Engineer: The target is a DUF2141 domain-containing protein from Algoriphagus, possibly just one domain, paired with a 72-residue minibinder.

Target: MNKNIFLLIISFLFGWSAFGQNTHNLTLEVKSIKKVVGNISICIVTEKGDFLERCKIGRNVPIESKDFFVVFEDLPADTYAISIFHDEDSNGKLNMGKLVPIPTEKYGFSNNPSSAFGPPTFEECLFKLDKDMIIAIDL

Starting design: EKIIIYIYFFFFVMKQMYRWVKWKLAMYRFNKENDPNYDEEADEEETKFIKQMLKLFKLFLEFLKKELKKEQ

Predicted starting complex, target first:
């Protein structure tokens, strides 16, 4: 084995490790769960264009108690917005009203903004993930 | 005048309802990724939304007609 090639491989691996050090664990706490049924459907976005439009980071987590925590490990340090709903019938859909298309299932957003006049803005939901942290969202 | 305010408010509310429907579809796409029936179900949801909006629009026009009578 050529020593120069070995050193190059080691340097490459060392540089790769340094690139990955900027990640954090995010713990989501969901409060005010009324019924221990169904799932919490979770979406996390980083861009305004994805907010309410597209989900790439998310989970469907069964509810097994009113104490609900989910950990998203090794997320890149960034600004995030979280949207959730309580999928009581586990159909994977946000159930809507028959006469007016407004959710009939409980939902929540990061920072717990008002939704009295519609969904919140992306900006209202933003938080910075710059350390391991817990975000609490009320249903 | 009050009529103009009612018109802006109505369309603001319709926009917010559309944002709820977009979120429903986004979560459905994510939760049902690769479901072969997704496109048909999404079309049904959009058609349902259009029908709901037409009903609300008709009720809104009836409301405006009554308000015009009161002011005239």
């Amino acid at each position: 084995m050529n020593k120069n090639i070995f050193l190059l491989i080691i340097s490459f691996l060392f540089g790769w490790s340094a690139f990955g050090q900027n990640t954090h664990n995010l713990t989501l706490e969901v409060k005010s769960i009324k019924k221990v049924v169904g799932n919490i459907s979770i979406c996390i976005v980083t861009e305004k264009g994805d907010f309410l439009e597209r989900c790439k980071i998310g989970r469907n987590v069964p509810i097994e108690s009113k104490d609900f925590f989910v950990v998203f490990e090794d997320l890149p340090a960034d600004t995030y917005a979280i949207s959730i709903f309580h999928d009581e019938d586990s159909n994977g859909k946000l159930n809507m009203g028959k006469l007016v298309p407004i959710p009939t299932e409980k939902y929540g957003f990061s920072n717990n903004p008002s939704s009295a006049f519609g969904p919140p803005t992306f900006e209202e939901c933003l938080f910075k993930l710059d350390k391991d942290m817990i975000i609490a969202i009320d249903l | 005048e009050k009529i103009i305010i009612y018109i802006y408010f109505f369309f603001f509310v319709m926009k917010q309802m559309y944002r709820w429907v977009k979120w429903k579809l986004a979560m459905y796409r994510f939760n049902k990724e690769n479901d072969p029936n997704y496109d048909e179900e999404a079309d049904e949801e959009e058609t349902k939304f259009i029908k709901q909006m037409l009903k609300l629009f008709k009720l809104f026009l009836e409301f405006l007609k009554k308000e015009l009578k009161k002011e005239q």

What is the site like?

Analyst: It combines strand residues, including Phe85, Tyr107 and Phe109, with loops around Glu53, Lys93, Pro101 and Pro119. The binder's first helix makes most of the contacts, and its second adds a few. All structures and binding effects here are computed, not measured. Each variant is compared with the template, the best design so far.

Engineer: What does Trp20Met do, in the first helix?

Analyst: It ranks worse. Tryptophan lies against the target's Ile102, Pro103, Tyr107, Phe109, Ser115, Gly118 and Pro119. Methionine keeps only Tyr107 and Pro119, and the binder repositions. A slender chain probably cannot fill the space of the broad ring.

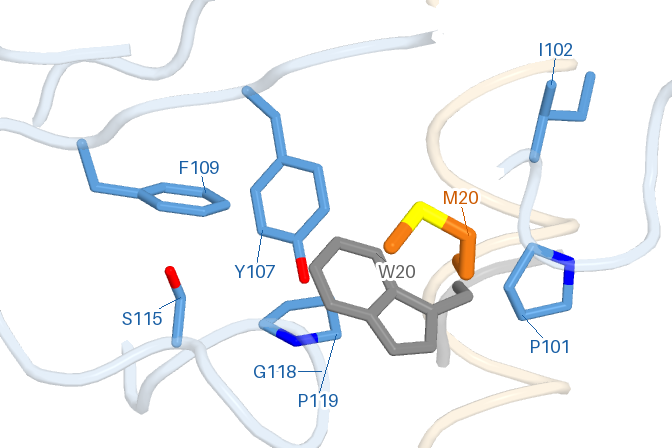
Trp20Met near the target's Tyr107 and Pro119, with the old side chain gray, the new one orange and target residues blue. Dashes in these pictures mark polar contacts in a single prediction; the text goes by what most predictions agree on, which may be fewer bonds.

Engineer: And Asn31Tyr, further along that helix?

Analyst: The ranking is essentially unchanged. Asparagine hydrogen-bonds to the target's Ser41, Asn60 and Gly92 backbone. Tyrosine instead bonds to the Ser90 backbone and rests against Asn60, Asn91 and Gly92, apparently an even trade.

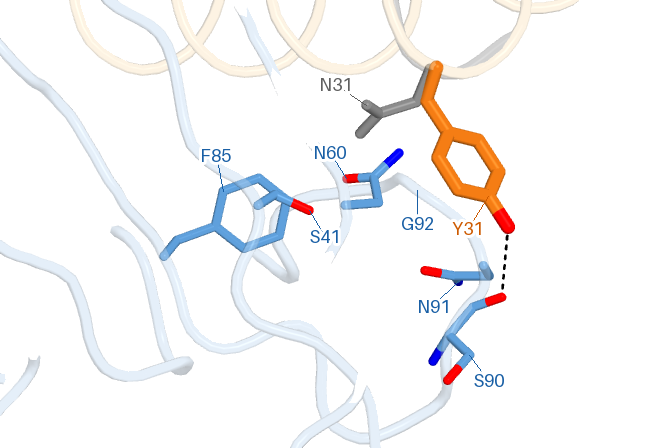
Asn31Tyr with the target's Ser41, Asn60, Ser90 and Gly92.

Engineer: What about Glu41Arg, in the second helix?

Analyst: The predicted effect is neutral. The salt bridge to the target's Lys93 disappears, and arginine finds no lasting partner. The binder's Glu46 now touches Lys93 and its Asp35 bonds to the target's Asn60, which may compensate.

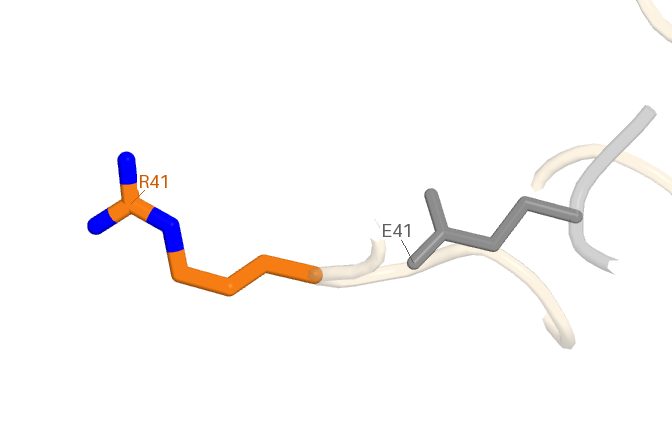
Glu41Arg, with the old binder overlaid on the new pose and no target residue near enough to show.

Engineer: How does Asn31Val fare?

Analyst: It is expected to be a weaker binder. Valine still touches the target's Gly92, but unlike asparagine or tyrosine, its side chain cannot hydrogen-bond, a likely cost in this polar patch. The second helix also loses contact with the target's Pro101.

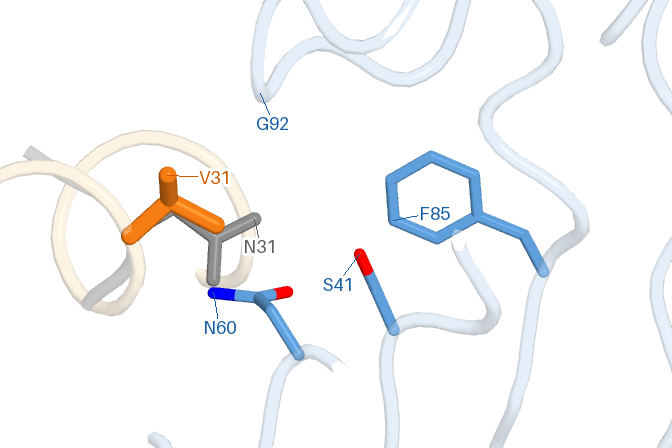
Asn31Val with the target's Ser41, Asn60 and Gly92.

Engineer: And Tyr28Glu, in the first helix?

Analyst: It ranks about level. Glutamate keeps tyrosine's contact with the target's Lys93 and adds a hydrogen bond to the Leu94 backbone, while the binder's Trp23 loses the target's Phe85. The ring at 28 seems dispensable.

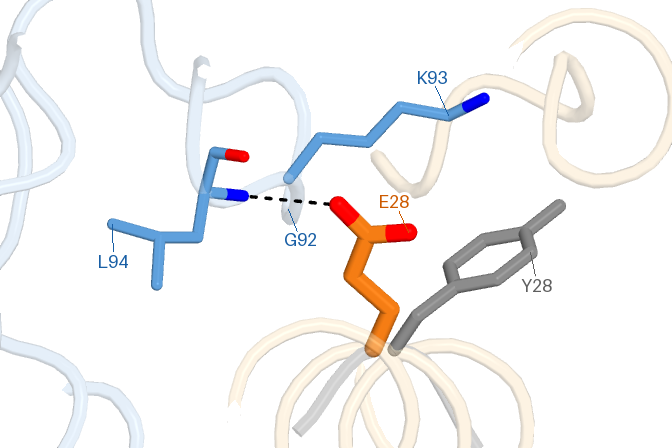
Tyr28Glu beside the target's Lys93 and Leu94.

Engineer: What happens with Trp20Ser?

Analyst: It ranks far worse, and no reliable binding arrangement emerges. Tiny, polar serine presumably leaves empty the largely hydrophobic space that tryptophan fills by the target's Ile102, Tyr107 and Phe109.

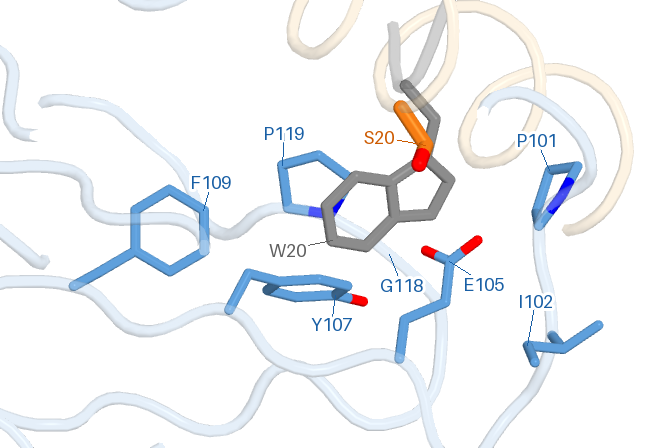
Trp20Ser with the target's Ile102, Tyr107 and Phe109.

Engineer: And Gln52Thr, in the second helix?

Analyst: Predicted binding hardly changes. Glutamine bonds to the backbone of the target's Gly97 and Lys98 and leans on Pro101, whereas the shorter threonine only grazes Leu99 and Pro101. Those bonds apparently add little.

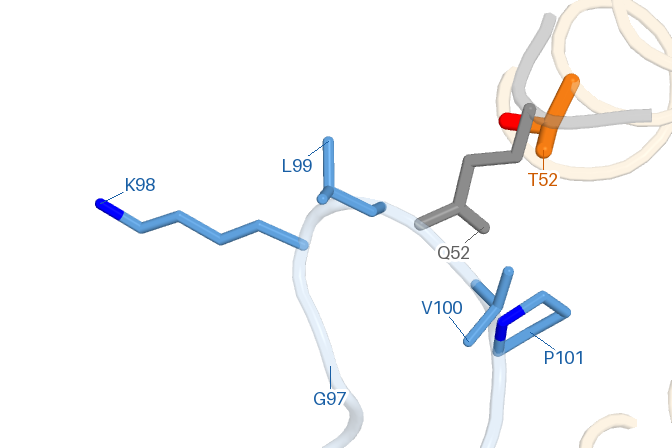
Gln52Thr by the target's Gly97, Lys98, Leu99 and Pro101.

Engineer: What does Trp23Thr do, in the first helix?

Analyst: The predicted effect is strongly negative, and the binder's placement becomes uncertain. Trp23 nestles among the target's Leu52, Ile84, Phe85, Leu94, Tyr107 and Phe109, hydrogen-bonding to Ser83 and, backbone to backbone, to Leu52. Threonine is probably much too small for this pocket.

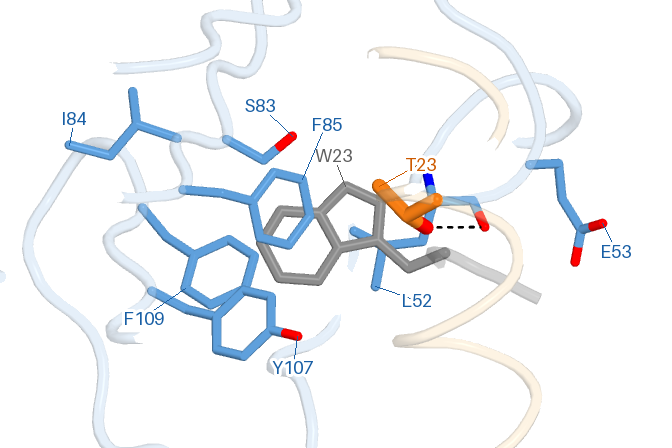
Trp23Thr with the target's Leu52, Ser83, Phe85 and Tyr107.

Engineer: How about Phe30Arg, on the same helix?

Analyst: This variant is predicted to bind more weakly. Phenylalanine covers the target's Cys55, Lys56 and Gly58. Arginine keeps Cys55 and bonds to Ser41, Asn60 and the Ile42 backbone, but the binder's Asn31 loses its bond to Ser41, and Trp23 its bond to Ser83. The new bonds seemingly fail to repay those losses and the ring's packing.

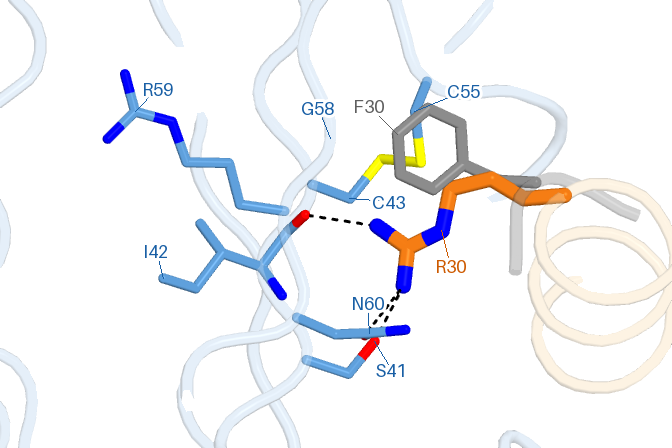
Phe30Arg with the target's Ser41, Cys55, Gly58 and Asn60.

Engineer: And Trp20Tyr?

Analyst: It ranks far worse. Tyrosine gains hydrogen bonds to the target's Tyr107 and the backbone of Ser115 and Gly118, but loses Ile102 and Phe109. The binder's Trp23 also loses its backbone bond to Leu52. Tryptophan's particular shape seems to matter, since another aromatic fares worse than methionine.

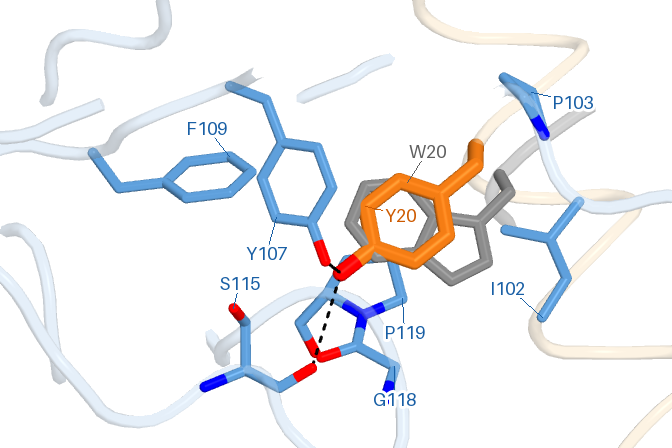
Trp20Tyr with the target's Ile102, Tyr107, Phe109 and Ser115.

Engineer: What about Lys22Asp, also in the first helix?

Analyst: A much weaker binder is expected, with no dependable docking. Lysine forms a salt bridge with the target's Glu53. Aspartate would remove it and likely repel that acid.

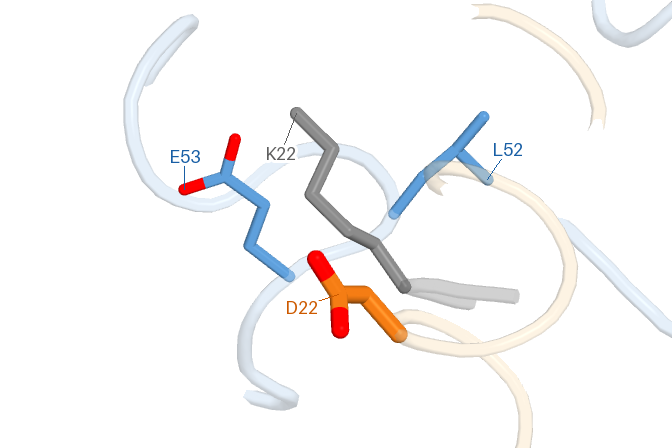
Lys22Asp beside the target's Leu52 and Glu53.

Engineer: And Ala26Pro, a turn further on?

Analyst: The ranking falls sharply, and the bound arrangement is unresolved. Alanine sits against the target's Glu53. Proline lacks the backbone NH that a helix needs, so it may distort the main binding helix.

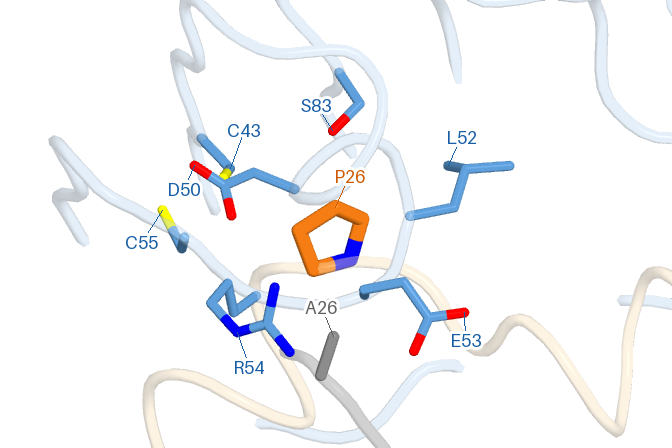
Ala26Pro near the target's Leu52, Glu53 and Cys55.

Engineer: What does Lys32Tyr do, late in that helix?

Analyst: It ranks much the same. Lysine only brushes the target's Asn91 and Gly92, while tyrosine bonds to the Asn91 backbone and contacts Gly92 and Lys93. Losses elsewhere, including the bond from the binder's Asn31 to the target's Ser41, may cancel the gain.

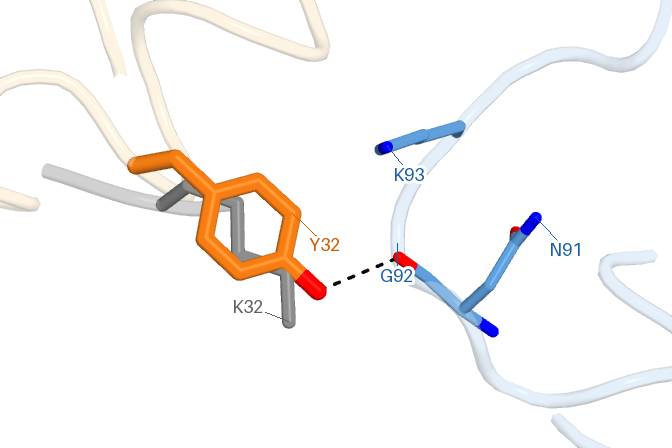
Lys32Tyr with the target's Asn91, Gly92 and Lys93.

Engineer: And Ala26Glu?

Analyst: It is predicted to bind far more weakly, without a trustworthy pose. Glutamate suits helices, but would put bulk and negative charge where alanine meets the target's Glu53. Together with proline, this suggests a snug spot needing a small, helix-friendly residue.

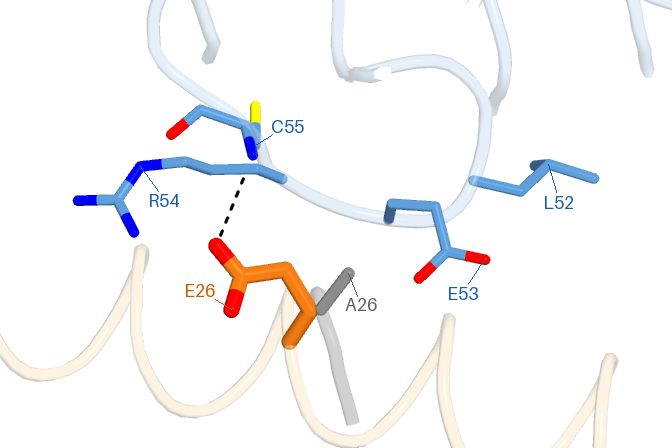
Ala26Glu near the target's Glu53, Arg54 and Cys55.

Engineer: How does Phe11Leu fare, earlier in the first helix?

Analyst: It ranks better and becomes the template. Neither side chain makes sustained contact with the target, and the only addition is the binder's Lys32 settling against the target's Gly92. The contacts don't really explain the gain.

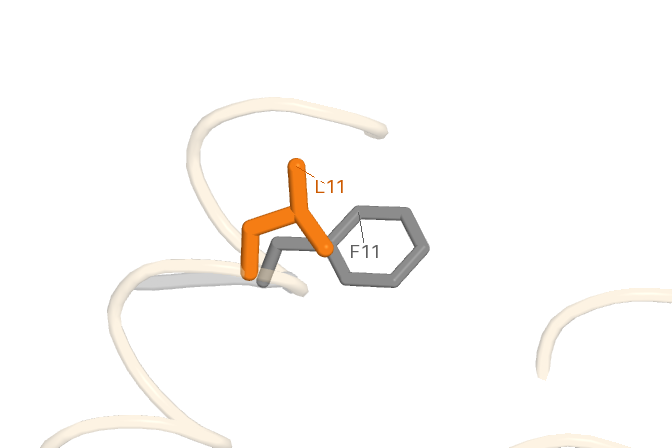
Phe11Leu, with no target residue near enough to show.

Engineer: And Val21Phe, on that template?

Analyst: The predicted effect is positive, so it joins Phe11Leu in the template. Valine touches the target's Pro101, whereas phenylalanine just skims Met96, and the binder's Met17 loses the target's Val100. Nothing in these contacts clearly accounts for the improvement.

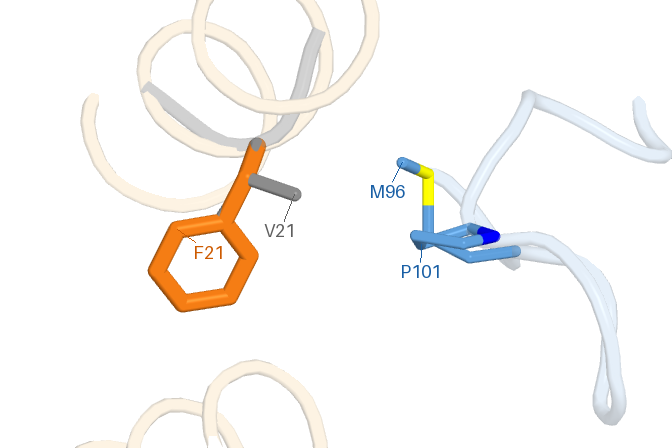
Val21Phe with the target's Met96 and Pro101.

Engineer: Which design is best overall?

Analyst: The one carrying Phe11Leu and Val21Phe. It ranks far better than the start, and its interface is predicted with confidence.

Final design: EKIIIYIYFFLFVMKQMYRWFKWKLAMYRFNKENDPNYDEEADEEETKFIKQMLKLFKLFLEFLKKELKKEQ

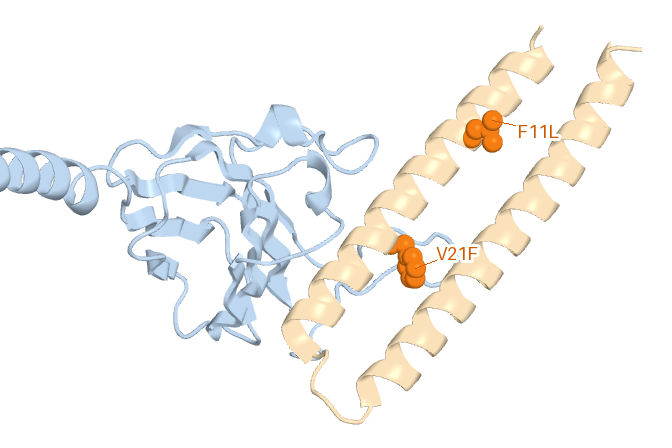
The final complex, with the target pale blue, the binder pale orange and side chains differing from the start as orange spheres.

Engineer: So what does this target want from a binder?

Analyst: The predictions favor a helix anchored by tryptophans at binder positions 20 and 23, both meeting the target's Tyr107 and Phe109. Facing the target's Glu53, they favor a positive lysine at 22 and a small alanine at 26. Position 30 prefers phenylalanine to arginine, and 31 accepts asparagine or tyrosine, both able to hydrogen-bond. Leucine at 11 and phenylalanine at 21 help for unclear reasons, while 28, 32, 41 and 52 tolerate the mutations tried.

The predictions argue against replacing either tryptophan, placing acids near Glu53, putting proline in the binding helix, using valine at 31, or trading hydrophobic packing for extra hydrogen bonds.